Mutating an antibody Fv against a Geodermatophilus zinc finger

The target was a zinc finger from Geodermatophilus: MSAPTVAATVVAARSRAHGPTTALWHAVSLHRPTAEVDGACELTLCGSLARIDVDQPWPTPARDVCPACVVLTR

The starting design was an antibody Fv: VH: QVQLKESGPGLVAPSQSLSITCTVSGFSITYYAVNWVRQPPGKGLEWLGMIEFDGRTNYNSALKSRLSISKDNSKSQVFLKMNSLHTDDTARYYCARGNSKGMDYWGQGTTLTVSS VL: DIQMTQSPASLSASVGETVTITCRASGNIGYNLAWYQQKQGKSPQLLVYYASKLADGVPSRFSGSGSGTQYSLKINSLQPEDFGSYYCQHQYSYPYTFGGGTKLEIK

Co-folded model of the target and the binder:
């Protein structure tokens, strides 16, 4: 018997719209309990800033997703 | 193995422009942001700006009117341009990879001297 | 813009001593605080992220703490390789800003 290990807890965060670029959903690696980080501004896996939304799952079903964060979480 | 290397002119006259190139390997600038940081001799670190995976940029507020950061994804290169140089711009210039932990890999830096 | 005030600016200590460096933010940055170590003549290296998490390969004698606006880096039992400069930096909002640095010198 061995414990399965898929280690990283990853949450979704929303970037701001910037000029012609729409806001995107990004991945954030969780380093604290979700209750402490909801709504926090955090660095995403791709190095952008985004605001955590604990109600949005990662992977997200939304269409406006950061493609870099998708690749980095595969 | 993640590496970043800065290449620049070394010496530039006041009022001229600076161009520094950051060449990276071991990661893709289509997945990671790259930051620029400078350090005047004997002084502290100053964040200049960054370019995101998709080309969006953010700049140091005091320098924004003189700075431009761009990249060429196919060459794995990030470019820093600074106009209207002053002697106070004399510093070592670094590029660094950004991710959720901060700036986790740094180049060795390149020295710019602004002097007539 | 959020400013980082770091103290002391310089500090002399002996091998084996414990030192604490502090950093204050002009606005709440939560846990979005990193510490960098720069040895003389070298590039900075990430030491601590998220205020308290050690970067890979960093010895456990280093510890970071704080939240909100007040942060500390503690180095227990100083070793010869720990002398150099230390910088805090926030990553809460653009622009990022560094503290003024702390030069840690051998006594």
């Amino acid at each position: 018997m061995s414990a399965p290990t898929v280690a990283a807890t990853v949450v979704a965060a929303r970037s701001r719209a910037h000029g012609p670029t729409t806001a995107l959903w990004h991945a954030v690696s969780l380093h604290r309990p979700t209750a402490e980080v909801d709504g926090a501004c955090e660095l995403t896996l791709c190095g952008s800033l985004a605001r955590i939304d604990v109600d949005q799952p990662w992977p997200t079903p939304a269409r406006d997703v950061c493609p870099a964060c998708v690749v980095l979480t595969r | 193995q993640v590496q970043l290397k800065e290449s620049g002119p070394g010496l530039v006259a006041p009022s001229q422009s600076l161009s520094i190139t950051c060449t990276v390997s071991g990661f893709s600038i289509t997945y990671y942001a790259v930051n620029w940081v400078r350090q005047p001799p004997g002084k502290g670190l100053e964040w200049l700006g960054m370019i995101e995976f998709d080309g969006r940029t953010n700049y140091n507020s005091a320098l924004k009117s003189r700075l431009s950061i761009s990249k060429d994804n196919s060459k794995s290169q990030v470019f820093l341009k600074m106009n209207s140089l002053h002697t106070d711009d004399t510093a070592r210039y670094y590029c660094a990879r950004g991710n959720s932990k901060g700036m986790d890999y740094w180049g060795q830096g390149t020295t710019l001297t602004v002097s007539s | 813009d959020i400013q980082m005030t770091q103290s002391p600016a310089s500090l002399s200590a002996s091998v084996g001593e414990t030192v604490t460096i502090t950093c204050r933010a002009s606005g709440n940055i939560g846990y979005n605080l990193a510490w960098y170590q720069q040895k003389q003549g070298k590039s900075p290296q990430l030491l601590v992220y998220y205020a308290s998490k050690l970067a890979d390969g960093v010895p456990s004698r280093f510890s970071g703490s704080g939240s909100g606006t007040q942060y500390s880096l503690k180095i227990n039992s100083l070793q010869p390789e720990d002398f150099g400069s230390y910088y805090c930096q926030h990553q809460y909002s653009y622009p990022y800003t560094f503290g003024g640095g702390t030069k840690l010198e051998i006594k």

Residues are numbered sequentially along each chain, without an antibody numbering scheme. All structures and outcomes came from comparing computed models, and nothing was measured.

The Fv sat across the target's Cys41 to Leu49 stretch. Heavy-chain Ala33 and Ser100 made backbone hydrogen bonds to target Cys46 and Thr44, while the light-chain CDR3 rested on Cys41, Leu43 and Leu49. On one flank, the heavy-chain CDR1 covered the target helix bearing Ala68, Val71 and Leu72. On the other, the light-chain CDR1 and CDR2 met target His31, Arg32 and Glu42. This design was the first incumbent, and mutations carried forward only when a variant replaced the incumbent.

1. The consequence of heavy-chain A33I with light-chain Y50F + Y94L was greatly weakened predicted binding. No reliable pose emerged. Phenylalanine lacks the hydroxyl with which light-chain Tyr50 could bond to target Glu42, and isoleucine may have crowded target Gly47, but neither effect was isolated.

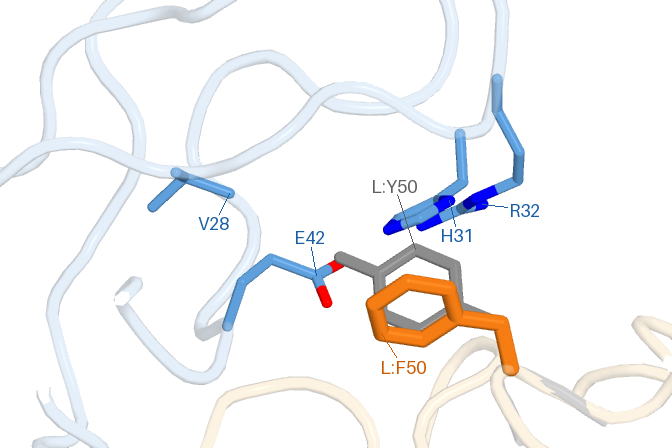
Light-chain Y50F overlaid on the incumbent's pose near target His31, Arg32 and Glu42, with the old side chain gray, the new orange and the target blue. The close-ups each come from a single predicted structure, whose polar contacts are dashed; some don't hold up in repeat predictions, and the text doesn't count them.

2. With heavy-chain G102P and light-chain N32S introduced, predicted affinity fell. The model could not place the variant with confidence. Serine may have been too short to keep light-chain Asn32's hydrogen bond to the target Cys41 backbone, or proline may have strained the heavy-chain CDR3.

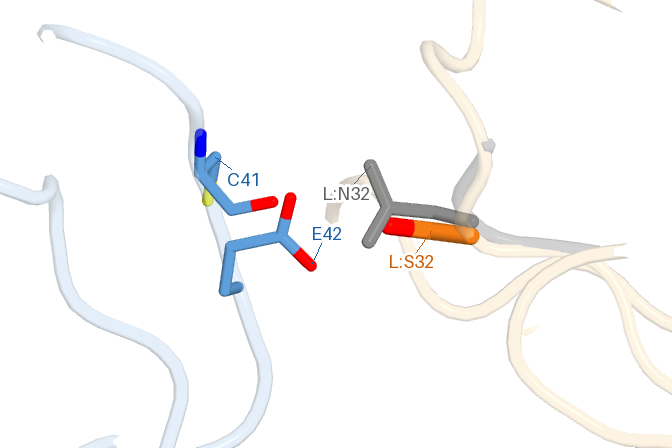
Light-chain N32S overlaid on the incumbent's pose near target Cys41 and Glu42.

3. Relative to the incumbent, heavy-chain G98R with light-chain Y96E was predicted to bind far worse. Its pose was uncertain. The glycine had grazed target Cys46 and Gly47, and the tyrosine had lain against Leu49, so both mutations brought charge to a largely nonpolar surface.

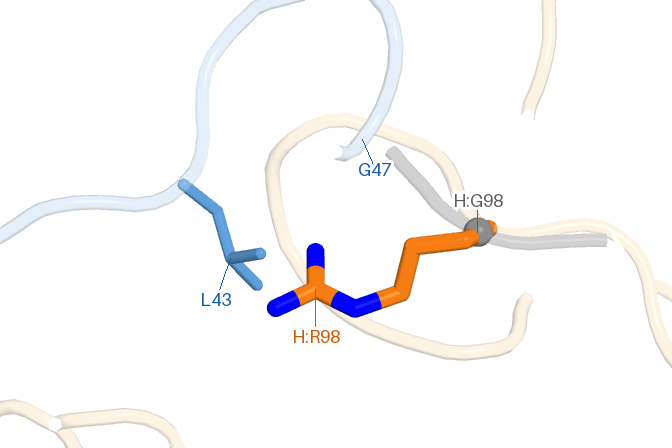
Heavy-chain G98R overlaid on the incumbent's pose near target Leu43 and Gly47.

4. Under heavy-chain N99T with light-chain Y31I + Y92K, the modelled interaction was severely undermined. No dependable pose remained. The light-chain tyrosines had covered target Arg32 and Cys41, and losing both rings may have mattered more than altering the lightly engaged heavy-chain Asn99.

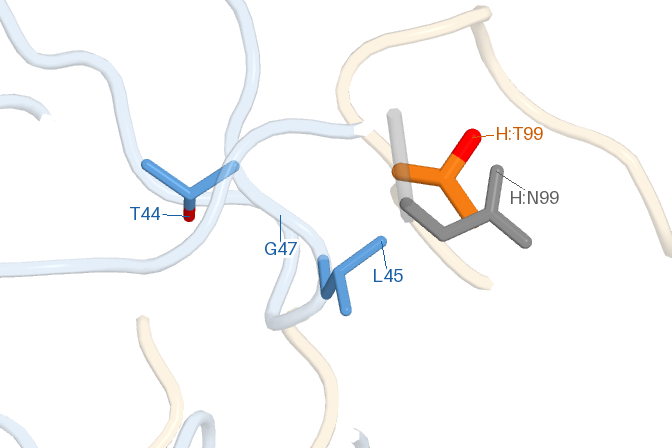
Heavy-chain N99T overlaid on the incumbent's pose near target Thr44, Leu45 and Gly47.

5. Heavy-chain T57A + S100N with light-chain Y94F greatly weakened predicted binding. The placement was unreliable. Heavy-chain Thr57 had no steady contact, and phenylalanine kept the ring that had met target Leu49. Suspicion therefore fell on heavy-chain Ser100, where a larger side chain might disturb backbone pairing with target Thr44.

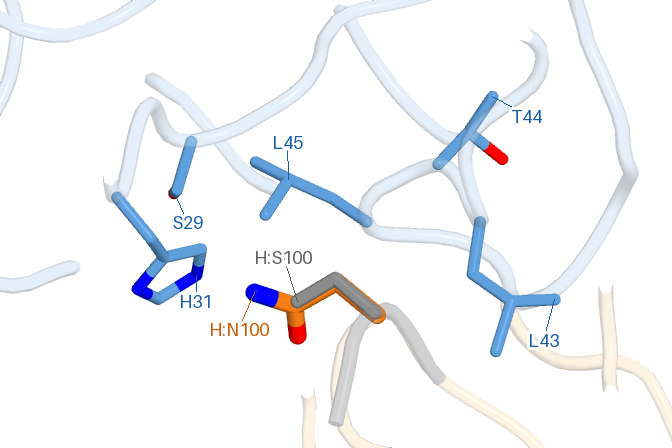
Heavy-chain S100N near target Leu43, Thr44 and Leu45.

6. With light-chain Q91I introduced, predicted affinity dropped. The glutamine, in CDR3, had packed against target Leu43, and the variant had no trustworthy pose. A hydrophobic residue would seem a natural partner for leucine, but isoleucine branches close to the backbone and perhaps fitted badly.

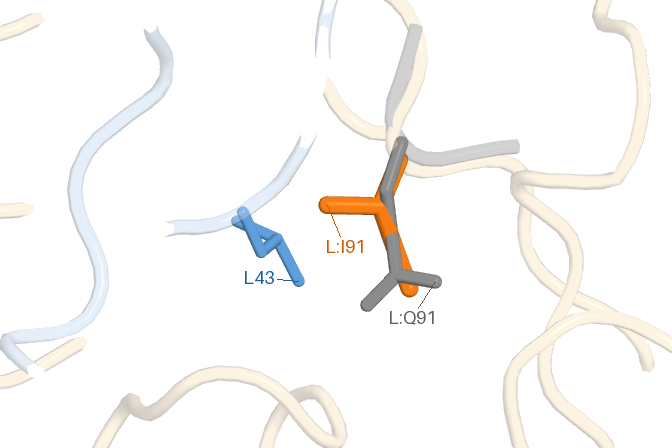
Light-chain Q91I near target Leu43.

7. Relative to the incumbent, heavy-chain Y32F + G102Q was expected to bind much worse. The model settled on no clear pose. Phenylalanine retained the ring that had touched target Leu72, so crowding by glutamine near target Leu43 was a plausible, unproven cause.

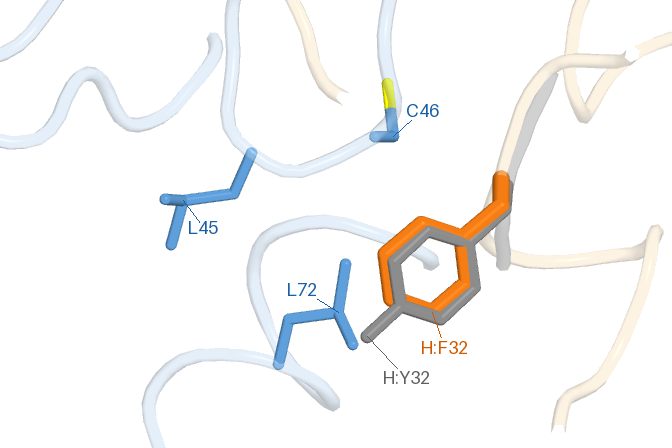
Heavy-chain Y32F overlaid on the incumbent's pose near target Leu45, Cys46 and Leu72.

8. Owing to heavy-chain F53V, the predicted interaction was reinforced, giving a new incumbent. This CDR2 phenylalanine had touched target Leu24, Cys46, Cys66, Pro67 and Ala68, whereas valine kept only Cys46 and Ala68. Elsewhere, heavy-chain Arg56 gained a hydrogen bond to the target Thr22 backbone and light-chain Tyr50 gained one to target Arg32, while light-chain Tyr49 left target His31. The smaller side chain may have let the whole Fv seat better.

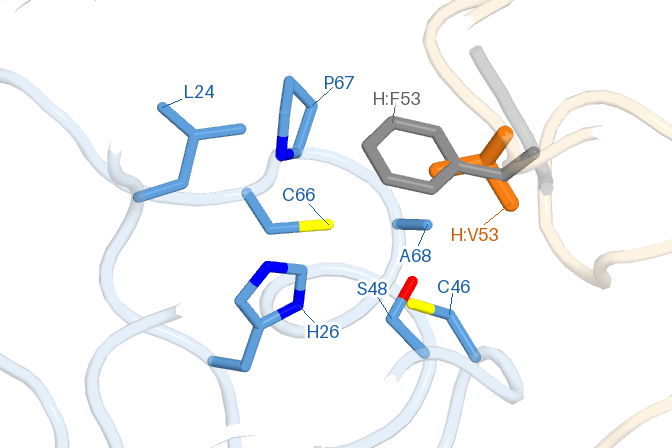
Heavy-chain F53V near target Leu24, Cys46, Cys66, Pro67 and Ala68.

9. Heavy-chain N99D with light-chain Q91L strengthened predicted binding, and both were carried forward. Aspartate skimmed target Leu43 to Gly47 just as asparagine had, and light-chain Leu91 kept the contact with target Leu43. Leucine branches farther out than isoleucine and may have supplied nonpolar surface in a better shape, though its contribution was not isolated.

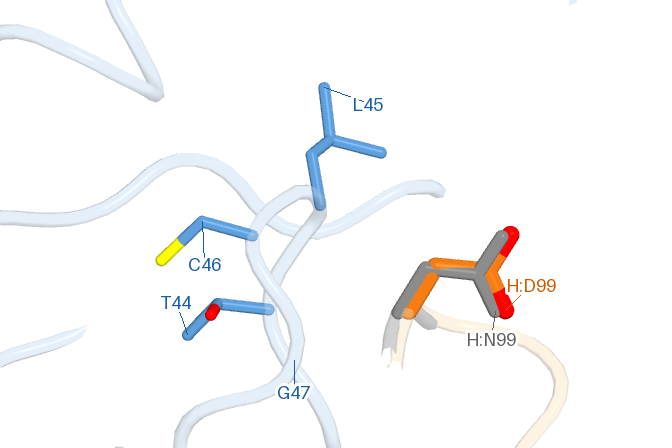
Heavy-chain N99D near target Thr44 to Gly47.

10. With heavy-chain V53F + R56I and light-chain Y92N introduced, predicted affinity fell sharply. No convincing pose was found. The variant restored the bulky phenylalanine, shortened the side chain at target Cys41, and removed the arginine that by now hydrogen-bonded to the backbone of target Arg16 and Thr22. Isoleucine's side chain cannot make such bonds.

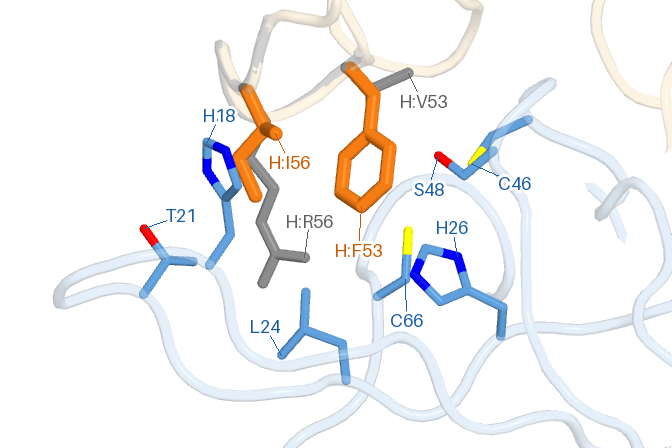
Heavy-chain V53F + R56I overlaid on the incumbent's pose near target His18, Thr21, Leu24 and Cys46.

11. Compared with the incumbent, heavy-chain R56S + G98S + D99Y was predicted to bind far worse. Heavy-chain Ser56 bonded to target Thr21 but lost arginine's backbone bonds and its packing on His18 and Thr21. The other mutated positions stayed marginal, and heavy-chain Tyr31 regained contact with target Leu72. Losing arginine's reach seemed the likeliest cause.

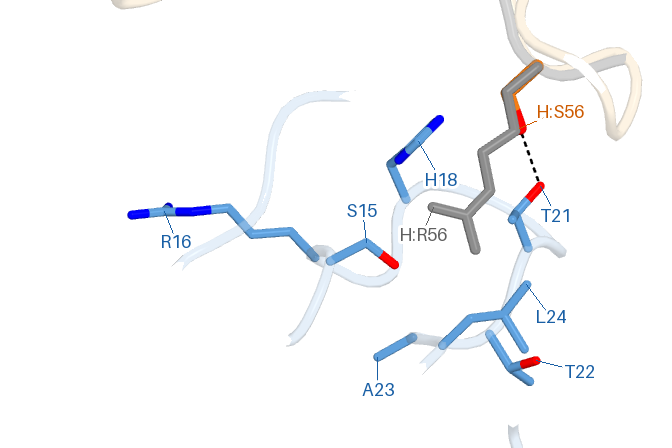
Heavy-chain R56S near target Arg16, His18, Thr21 and Thr22.

12. Under heavy-chain Y31P with light-chain Y31G + L91I, the modelled interaction was badly undermined. The pose became uncertain. Both flanks lost a ring, the heavy-chain one from target Ala68 and Val71 and the light-chain one from Arg32. The isoleucine disfavored in variant 6 also returned.

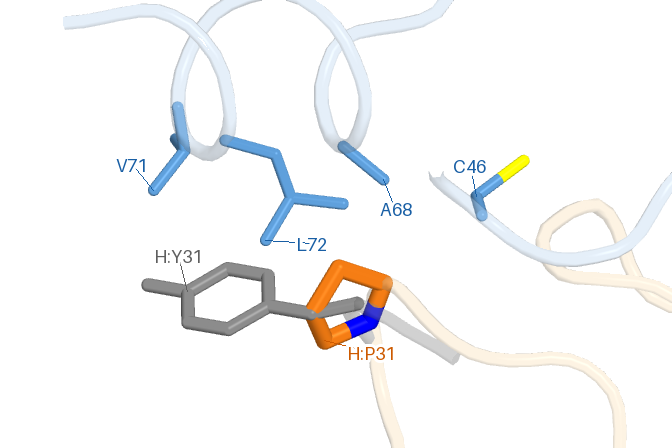
Heavy-chain Y31P overlaid on the incumbent's pose near target Ala68, Val71 and Leu72.

13. The consequence of heavy-chain R56I with light-chain N32S was much weaker predicted binding. The model offered no secure placement. Both original side chains had hydrogen-bonded to the target's backbone, arginine at Arg16 and Thr22 and asparagine at Cys41, so separate anchors were probably lost together.

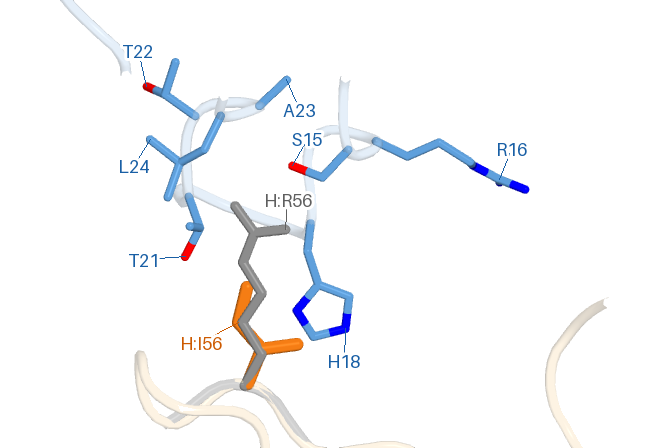
Heavy-chain R56I overlaid on the incumbent's pose near target Arg16, His18 and Thr22.

14. With heavy-chain D99S and light-chain Y92N + Y96L introduced, predicted affinity rose, and this variant became the incumbent. Serine stayed peripheral, while the light-chain replacements only brushed target Cys41 and Leu49, where the tyrosines had packed. Light-chain Tyr94 gained a hydrogen bond to the Leu49 backbone, and heavy-chain Glu52 traded its bond to target Ser48 for packing. Trimming its neighbors may have let Tyr94 settle closer.

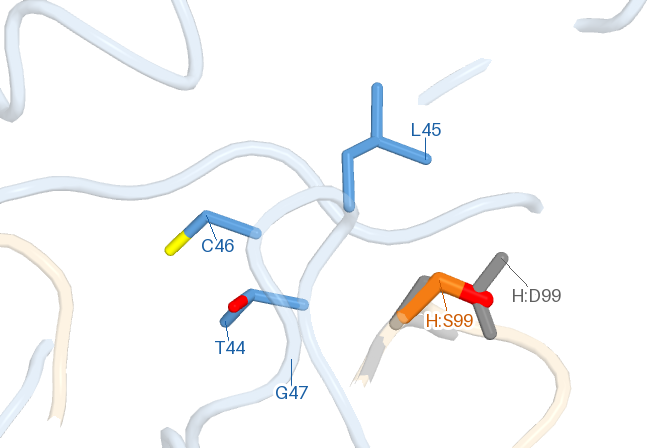
Heavy-chain D99S near target Thr44 to Gly47.

15. Relative to the incumbent, heavy-chain D54S + S99A was predicted to bind about the same, and was not kept. Heavy-chain Asp54's faint contact with target Thr21 and Leu24 disappeared, and Ala99 skimmed nearly the same residues as serine. Neither polar group appeared to contribute much.

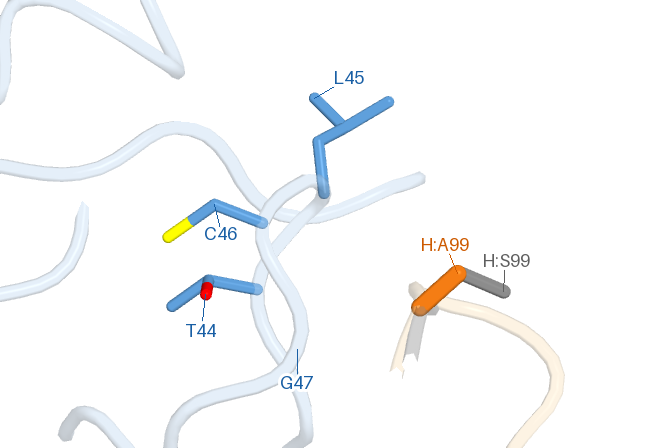
Heavy-chain S99A near target Thr44 to Gly47.

16. Owing to light-chain Y50S, the predicted interaction was severely undermined. This CDR2 tyrosine had packed against target His31, Arg32 and Glu42 and hydrogen-bonded to the latter two, whereas serine merely grazed His31. A hydroxyl apparently needed the ring to carry it to those partners.

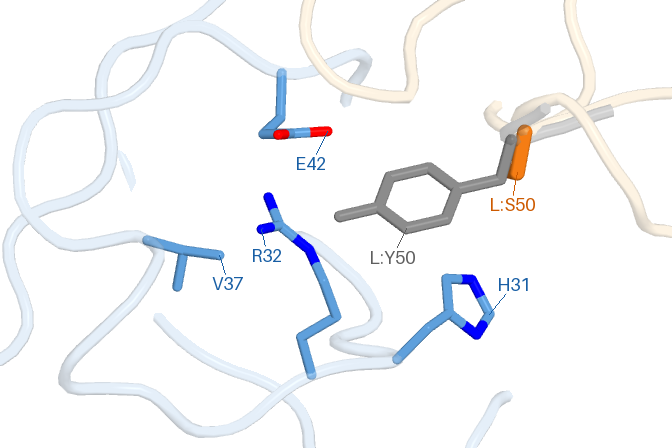
Light-chain Y50S near target His31, Arg32 and Glu42.

17. Heavy-chain Y31R + G98R with light-chain Y50M greatly weakened predicted binding. Heavy-chain Arg31 kept target Val71 but lost Ala68, light-chain Met50 only brushed target Glu42, and light-chain Tyr94 lost its backbone bond. Heavy-chain Arg98 packed on target Leu43 and Gly47 and bonded to the Gly47 backbone, and heavy-chain Glu52 regained its bond to target Ser48. These gains apparently could not offset the lost tyrosines.

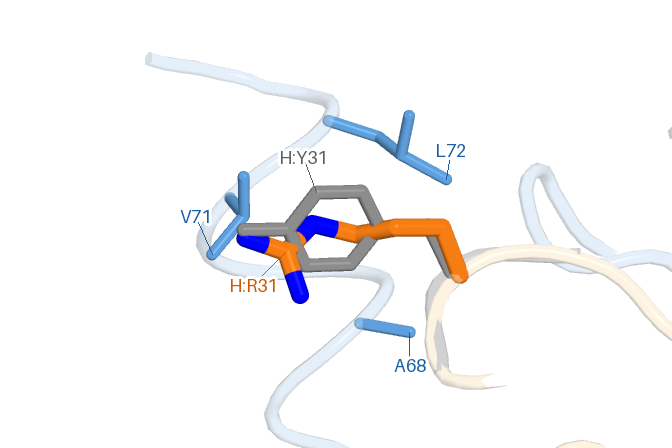
Heavy-chain Y31R near target Ala68, Val71 and Leu72.

Variant 14 was the best design overall, with a confidently modelled interface and far better predicted binding than the start. It carried heavy-chain F53V + N99S and light-chain Q91L + Y92N + Y96L.

Its sequence was: VH: QVQLKESGPGLVAPSQSLSITCTVSGFSITYYAVNWVRQPPGKGLEWLGMIEVDGRTNYNSALKSRLSISKDNSKSQVFLKMNSLHTDDTARYYCARGSSKGMDYWGQGTTLTVSS VL: DIQMTQSPASLSASVGETVTITCRASGNIGYNLAWYQQKQGKSPQLLVYYASKLADGVPSRFSGSGSGTQYSLKINSLQPEDFGSYYCQHLNSYPLTFGGGTKLEIK

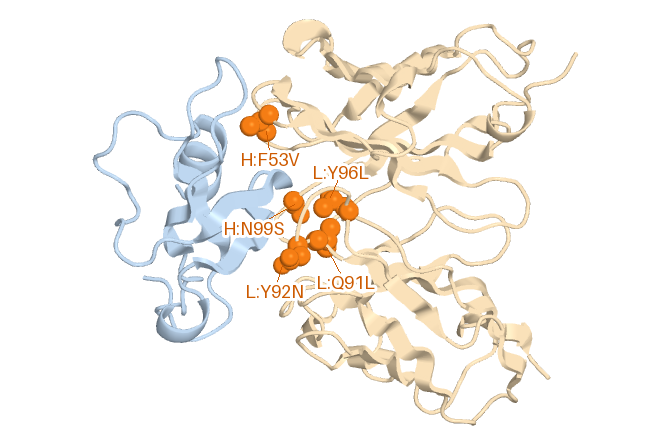
The final complex, with the target pale blue, the binder pale orange and side chains differing from the start as orange spheres.

For this target, the predictions favored tyrosine at light-chain 50, against target His31, Arg32 and Glu42, and valine over phenylalanine at heavy-chain 53, beside target Cys46 and Ala68. Single mutations supported both preferences.

Combined variants suggested keeping the long heavy-chain Arg56 and the polar light-chain Asn32 for bonds to the target's backbone, and the small heavy-chain Ala33 and Ser100 for backbone pairing. They also favored aromatic cover from heavy-chain Tyr31 and Tyr32 on the target helix, light-chain Tyr31 on target Arg32, and light-chain Tyr94 on target Leu49. Leucine appeared to suit light-chain 91, smaller residues sufficed at light-chain 92 and 96, and heavy-chain 99 accepted several small side chains.

The predictions argued against isoleucine at light-chain 91, shortening the hydrogen-bonding anchors and, less certainly, replacing heavy-chain Gly98 or Gly102. Extra contacts at a single position did not guarantee better predicted binding, and the fit of the whole Fv seemed to matter more.